The target is a DNA-binding protein.

Target sequence: MQAQTEDPELFHSLRDTLKPMNTTKDVAGIGIAEGTLAYWRSTGIGPKFVKVGRTVLYPRETLIAYFRDHVYQSTSEVTNSCPEV

Starting minibinder sequence: SEFLREFIEMIDLVAEEADIEEEEYRQFLRYIGELVRREAGELTPRQRRAARRFLRFLRENRFFFRPEYSREERERLRSEFVRLRMELMEAIQ

Predicted structure:
């Protein structure tokens, strides 16, 4: 059962919370620690991002796409909270 | 108008970077241009014009400092950046 993982309100709320381009602090504000984001960038397993010098920006659409893919994994109990890596 | 404030904030963050690779700059401008196109319907004609003028400046003058730019050229570009930023701020009002 997919349950309600496709809940439009969940992703509409997230979309409304996110800026068009989000800093690591912005993303930390929705619950993903900056250290986790740094680890994901170094390993290539997280949402796609734009890096300009030391500034890292996450487009809202890449964050939403990432969460959709990994919410299914989390709800299916295949991987816990974060990917095993 | 919230989009434009966030747009300016992103530009300010990038403007403070000393070492920007050319591909990083091109990718940043690509995403910013996409955002302005997506939000164009939410902007007034004055706001769209100010945002497009700012984007043209960034594309033509390379925000990151090239080794061949003199100090005077960098200061001239900074002054124009400030002027365009002010125009966009006023368009938000």
């Amino acid at each position: 059962m997919q349950a309600q993982t496709e809940d439009p309100e969940l992703f509409h709320s997230l979309r409304d919370t996110l800026k068009p381009m989000n800093t690591t602090k912005d993303v930390a504000g929705i619950g993903i620690a900056e250290g986790t984001l740094a680890y994901w960038r170094s390993t290539g397993i997280g949402p796609k991002f734009v890096k300009v010098g030391r500034t890292v920006l996450y487009p809202r659409e890449t964050l939403i796409a990432y969460f959709r893919d990994h919410v299914y994994q989390s709800t299916s109990e295949v991987t816990n909270s974060c990917p095993e890596v | 108008s919230e989009f434009l404030r966030e747009f300016i904030e992103m530009i300010d963050l990038v403007a403070e970077e000393a070492d920007i690779e050319e591909e990083e700059y091109r990718q940043f401008l690509r995403y910013i241009g996409e955002l302005v196109r997506r939000e164009a319907g939410e902007l007034t004609p004055r706001q769209r014009r100010a945002a497009r003028r700012f984007l043209r400046f960034l594309r033509e003058n390379r925000f990151f400092f090239r080794p061949e730019y003199s100090r005077e050229e960098r200061e001239r570009l900074r002054s124009e950046f400030v002027r365009l930023r002010m125009e966009l701020m006023e368009a938000i009002q």

Nothing here is measured in a lab: the structures and the effects of mutations are all computed predictions.

## Mutant 1: V14L, F28Y

In simulations of the complex, the V14L/F28Y mutant binds less favorably than the starting design, our first reference. The mutations enlarge a hydrophobic side chain in binder helix 1 and add a hydroxyl in helix 2. Neither design docks reliably, so contacts cannot explain the loss.

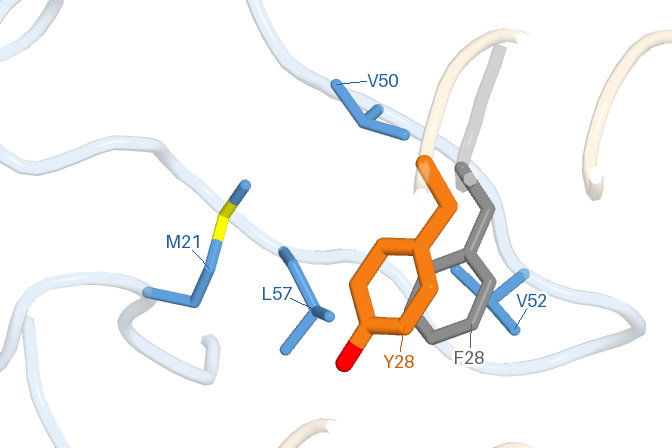
F28Y, with the old side chain in gray, the new in orange, and target Met21, Val50, Val52 and Leu57 in blue. Each close-up shows one of several predicted models, with close polar atoms joined by dashes; some don't hold up in repeat predictions, and the text doesn't count them.

## Mutant 2: E6F, L35R

By the model's reckoning, E6F/L35R is a weaker binder than the reference. Binder helix 1 trades an acid for an aromatic ring, and helix 2 trades a hydrophobic side chain for a positive one. The placement remains uncertain, as does the cause.

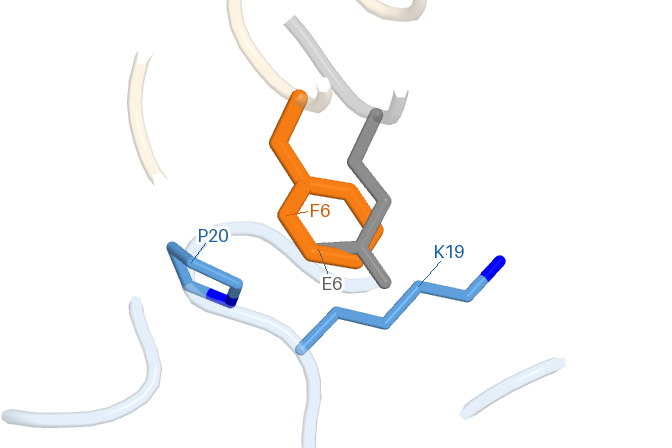
E6F with target Lys19 and Pro20.

## Mutant 3: L13A, E24K

Predicted binding, given L13A and E24K, drops. One mutation trims a side chain in binder helix 1, and the other reverses a charge in helix 2. There is still no dependable complex to interpret.

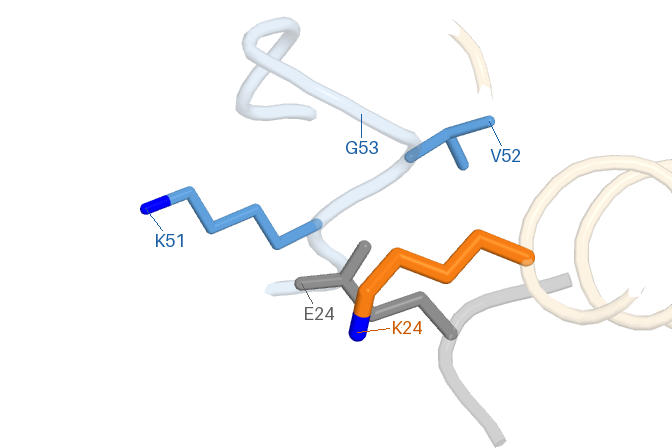
E24K with target Lys51, Val52 and Gly53.

## Mutant 4: E24A, E39D

For E24A/E39D, we'd expect binding to be weaker than the reference's. Binder helix 2 loses one acid and has another shortened, again without trustworthy contacts. The starting design remains the reference.

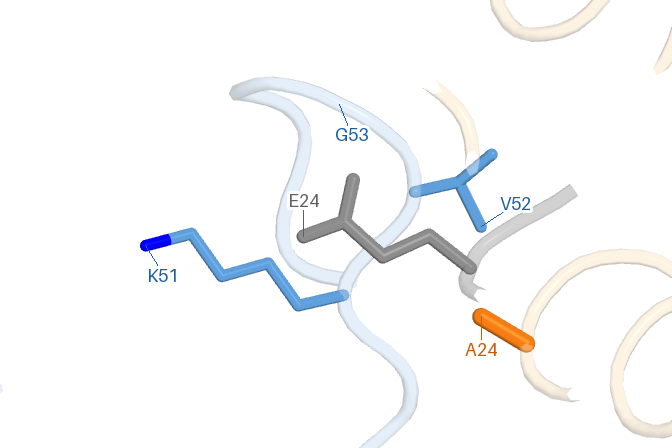
E24A with target Lys51, Val52 and Gly53.

## Mutant 5: E2R, F7L

E2R with F7L: predicted binding improves over the reference. The binder now takes a defined position, yet neither Arg2 nor Leu7, both in its first helix, touches the target consistently. Their contacts do not explain the gain. Both mutations are carried forward.

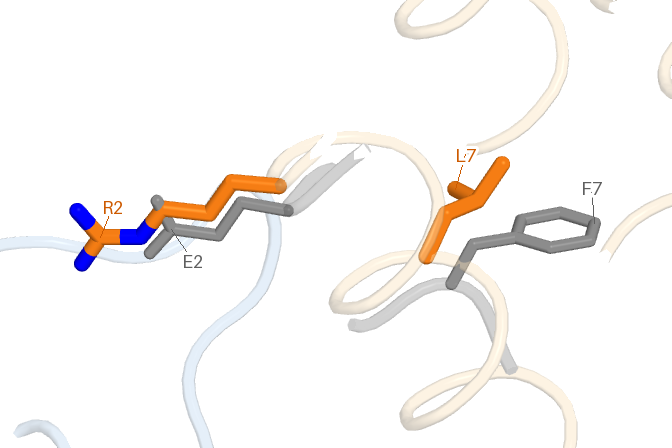
E2R and F7L, with no target residue near enough to draw.

## Mutant 6: E6Y, E17A

In simulations, E6Y/E17A binds far less favorably than the reference. In the reference, binder Glu6 lies against target Lys19 and Pro20. Glu17, in a binder loop, hydrogen-bonds to the backbone of target Arg54 and Thr55 and forms a salt bridge with that arginine. Removing both carboxylates leaves no reliable placement, and either loss could be responsible.

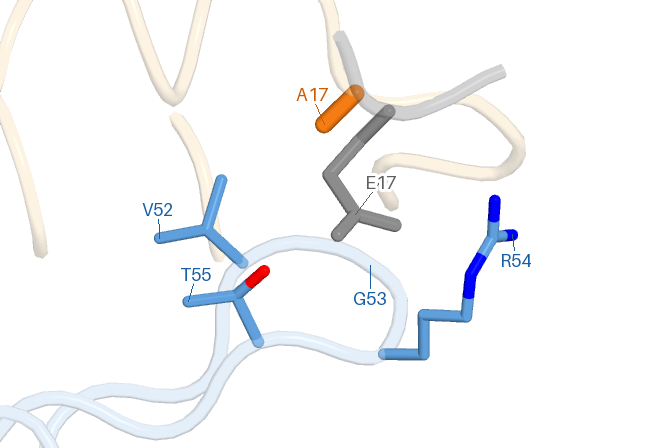
E17A with target Gly53, Arg54 and Thr55.

## Mutant 7: M10P, Y31I

By the model's reckoning, M10P/Y31I is a far stronger binder than the reference. In binder helix 1, Pro10 keeps methionine's contact with target Met21 and adds target Leu57. In helix 2, Tyr31 touches target Val50 and Pro59, whereas Ile31 touches Val50 and Met21. Compact side chains may fit this hydrophobic patch better, despite proline's usual cost in a helix. The pair is carried forward and shares the credit.

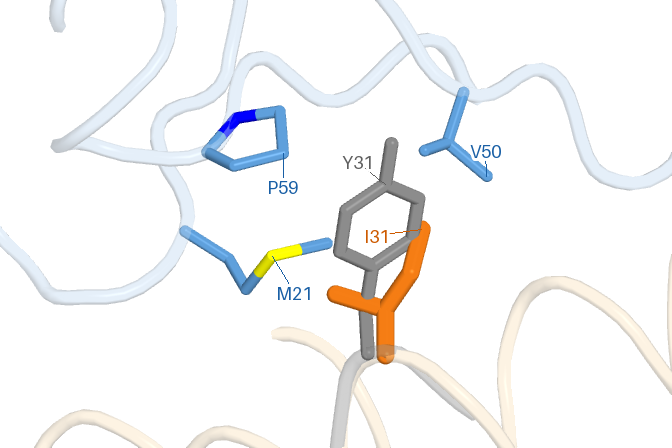
Y31I with target Met21, Val50 and Pro59.

## Mutant 8: E6V, I31V

Modelled binding, given E6V and I31V, drops sharply. Binder Val6 keeps target Pro20 but loses Lys19, while binder Val31 keeps target Met21 but loses Val50. Binder Phe28 picks up target Val50, but binder Arg2 loses a hydrogen bond that the reference makes to the backbone of target Asp16. The valines may lack the necessary reach.

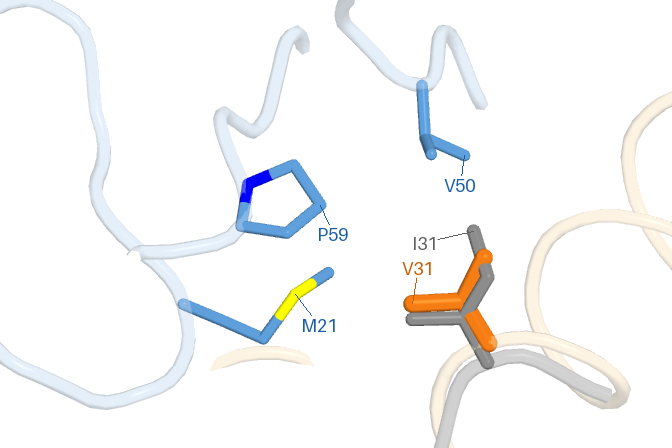
I31V with target Met21, Val50 and Pro59.

## Mutant 9: E24R, I32R

For E24R/I32R, we'd expect far weaker binding than the reference's. Binder Glu24 rests against target Lys51 and Val52 and hydrogen-bonds to the Gly53 backbone, while binder Ile32 grazes target Met21. With two arginines, the docking becomes uncertain. Positive charges beside a lysine and a hydrophobic patch are plausible causes.

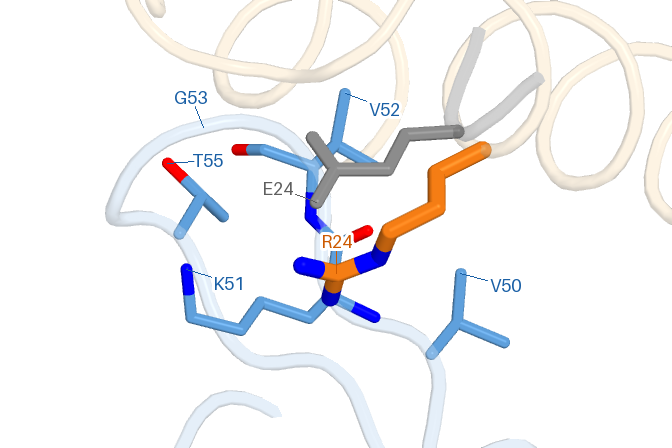
E24R, laid onto the reference pose, with target Lys51, Val52 and Gly53.

## Mutant 10: E6D, E9Q

E6D with E9Q: computed binding holds steady. Binder Asp6 retains the contacts with target Lys19 and Pro20. One helical turn along, Gln9 replaces a salt bridge to target Lys19 with a hydrogen bond and removes a negative charge near target Asp26. These effects may cancel. Neither mutation is kept.

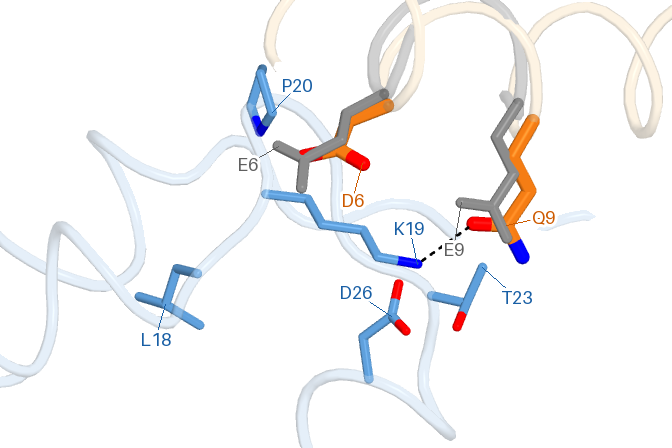
E6D and E9Q with target Lys19, Pro20 and Asp26.

## Mutant 11: P10R, L35F

In simulations, P10R/L35F binds far less favorably than the reference. Binder Pro10 sits against target Met21 and Leu57, and binder Leu35 against target Pro20 and Met21. The mutant has no dependable placement, perhaps because its larger side chains crowd this surface and bring a charge to it.

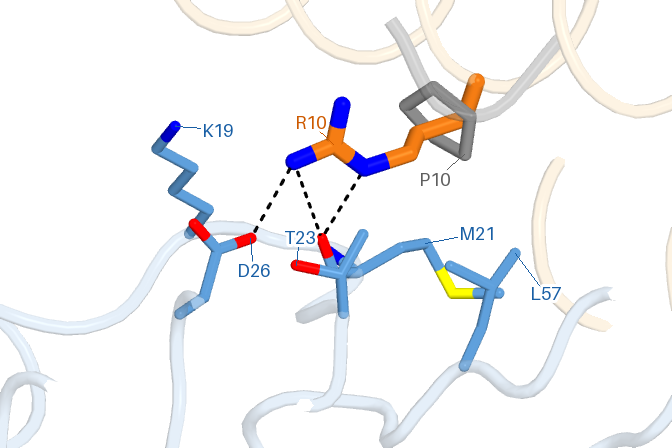
P10R with target Lys19, Met21 and Leu57.

## Mutant 12: L7Y, F28R

The model rates L7Y/F28R a far weaker binder than the reference. Binder Leu7 only brushes target Pro20, but binder Phe28 covers target Met21, Val52 and Leu57. A charged group among these nonpolar residues could explain why the mutant no longer settles into place, though the added tyrosine may contribute.

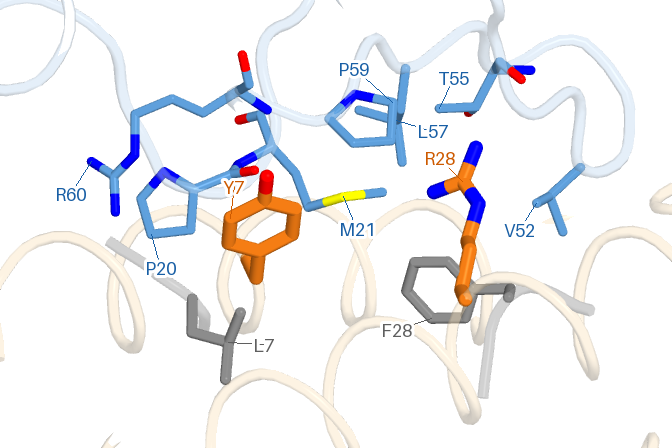
F28R and L7Y, laid onto the reference pose, with target Pro20, Met21, Val52 and Leu57.

## Mutant 13: E17T, I20W

With E17T and I20W, predicted binding falls steeply. In the binder loop, Thr17 still hydrogen-bonds to target Thr55 but loses glutamate's bonds to the Arg54 and Thr55 backbone, probably because it is shorter. Binder Trp20 keeps the contact with target Val52, while binder Ile31 loses target Met21, suggesting that the disturbance spreads beyond the loop.

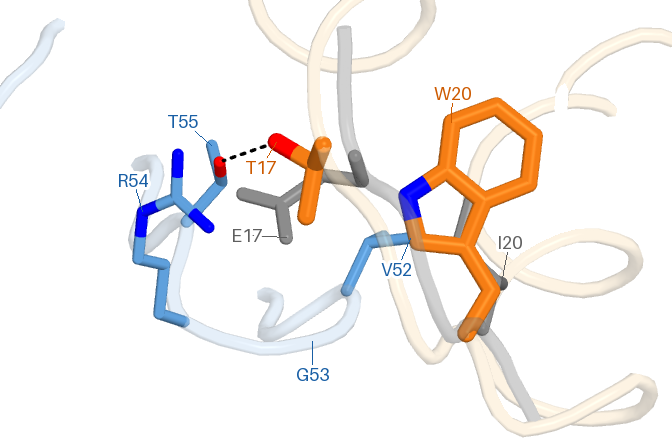
E17T and I20W with target Val52, Arg54 and Thr55.

## Mutant 14: I20V, P67G

For I20V/P67G, we'd expect binding on par with the reference's. Binder Val20 still reaches target Val52 despite being smaller than isoleucine, and binder loop position 67 has no lasting target contact in either form. The reference is unchanged.

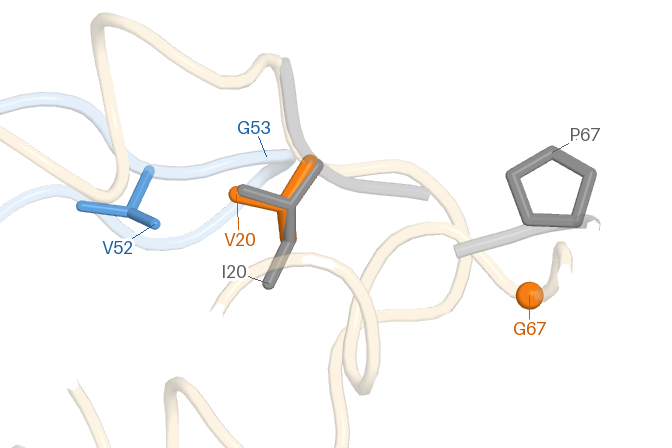
I20V and P67G with target Val52 and Gly53.

## Mutant 15: E6Y, E24L

E6Y with E24L: predicted binding deteriorates greatly. The binder gives up the acid beside target Lys19 and the acid that hydrogen-bonds to target Gly53, and its position becomes uncertain. Leucine's side chain cannot supply that bond, but E6Y also appears in mutant 6, so the blame cannot be assigned.

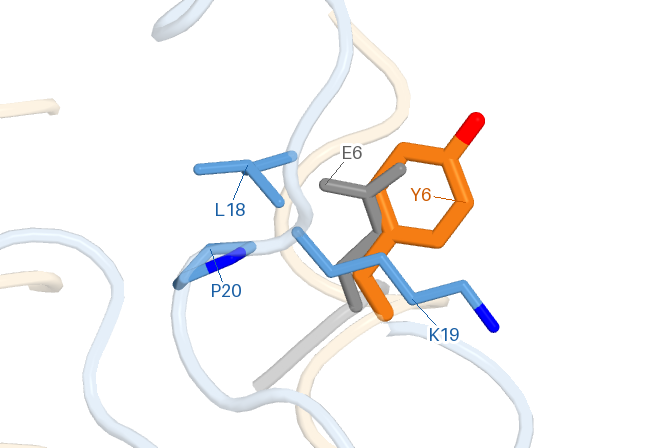
E6Y with target Leu18, Lys19 and Pro20.

## Mutant 16: V14M, F28W

In the simulated complex, V14M/F28W binds far less favorably than the reference. Binder Val14 and Phe28 both meet target Val52, and the phenyl ring also touches target Met21 and Leu57. The replacements stay hydrophobic yet yield no reliable docking, which suggests that room here is limited.

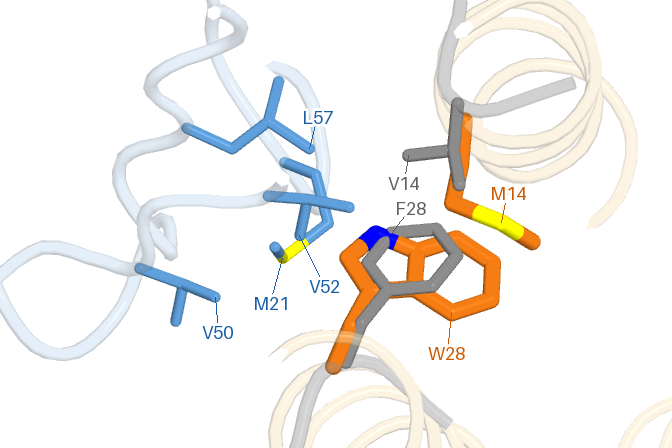
F28W and V14M with target Met21, Val50, Val52 and Leu57.

## Mutant 17: P10A, L35Q

By the model's reckoning, P10A/L35Q is a stronger binder than the reference. Binder Ala10 keeps target Met21 but releases Leu57. Binder Gln35 gives up leucine's contact with target Met21, stays against Pro20, and adds hydrogen bonds to the Pro20 backbone and to Glu61. Binder Leu7, Glu17 and Gln27 also gain packing against target Pro20, Thr55 and Val50, respectively.

Glutamine may suit the polar rim of the patch, and alanine may steady helix 1, but their effects are not separated. Both mutations are carried forward.

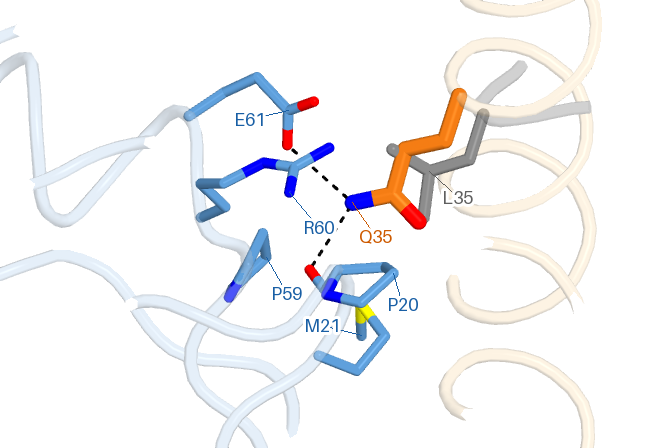
L35Q with target Pro20, Met21 and Glu61.

## Mutant 18: L7F, E17W

Computed binding, given L7F and E17W, drops sharply. The binder adopts a different pose, in which its Phe7 lacks leucine's contact with target Pro20. Binder Trp17 lies against target Lys48, Phe49, Val50 and Pro59, and glutamate's hydrogen bonds to target Arg54 and Thr55 are gone. The new packing apparently does not compensate.

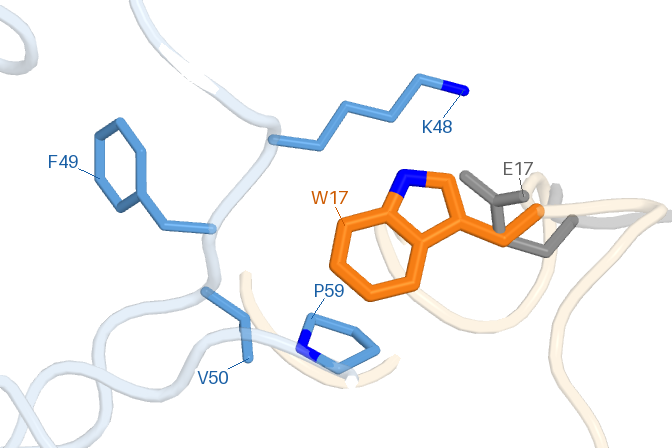
E17W, with the old binder laid onto the new pose, beside target Lys48, Phe49, Val50 and Pro59.

## Mutant 19: E24Y, I31Y

For E24Y/I31Y, we'd expect weaker binding than the reference's. Binder Tyr24 keeps target Lys51 but loses Val52 and the Gly53 hydrogen bond. Binder Tyr31 keeps target Val50 and Pro59 while exchanging Met21 for Thr62. Binder Phe28 also loses target Val52, so the added rings may loosen the central packing. Neither mutation is kept.

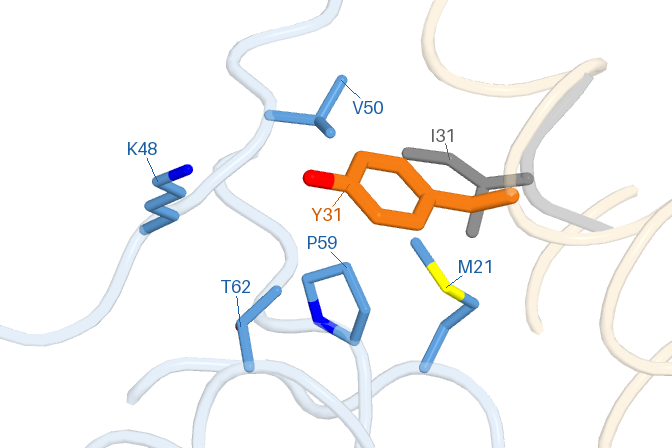
I31Y with target Met21, Val50, Pro59 and Thr62.

## Final design

The best design is mutant 17, predicted to bind far better than the start. It carries E2R, F7L, M10A, Y31I and L35Q.

Final sequence: SRFLRELIEAIDLVAEEADIEEEEYRQFLRIIGEQVRREAGELTPRQRRAARRFLRFLRENRFFFRPEYSREERERLRSEFVRLRMELMEAIQ

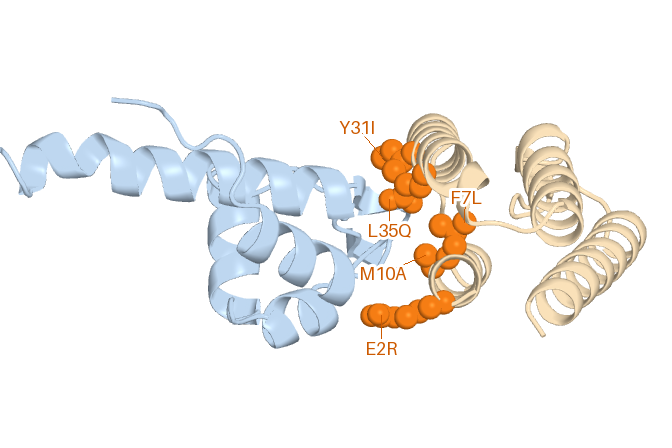
The final complex, with the target in pale blue, the binder in pale orange, and side chains that differ from the start as orange spheres.

## What the target wants

The predictions favor a closely fitted hydrophobic center over target Met21, Val50, Val52 and Leu57. The binder supplies it with Phe28, Ile31, Val14, a compact residue at position 10, and isoleucine or valine at 20. Binder Phe3 and Leu7 cover target Pro20 nearby.

Around this center, they favor polar side chains that reach the target's backbone: binder Glu17 to target Arg54 and Thr55, binder Glu24 to target Gly53, binder Gln35 to target Pro20, and binder Arg2 to target Asp16. Beside target Lys19, the binder does best with an acid at position 6 and glutamate or glutamine at 9. Binder Arg38 and Glu39 add modelled salt bridges to target Glu61 and Arg60, respectively.

The predictions disfavor replacing the binder's acids at 6, 17 or 24 with nonacidic residues, enlarging positions 14 and 28, swapping Ile31 for valine or tyrosine, and placing arginine in the hydrophobic center. Every mutant changes two residues, so each single-position preference remains an inference.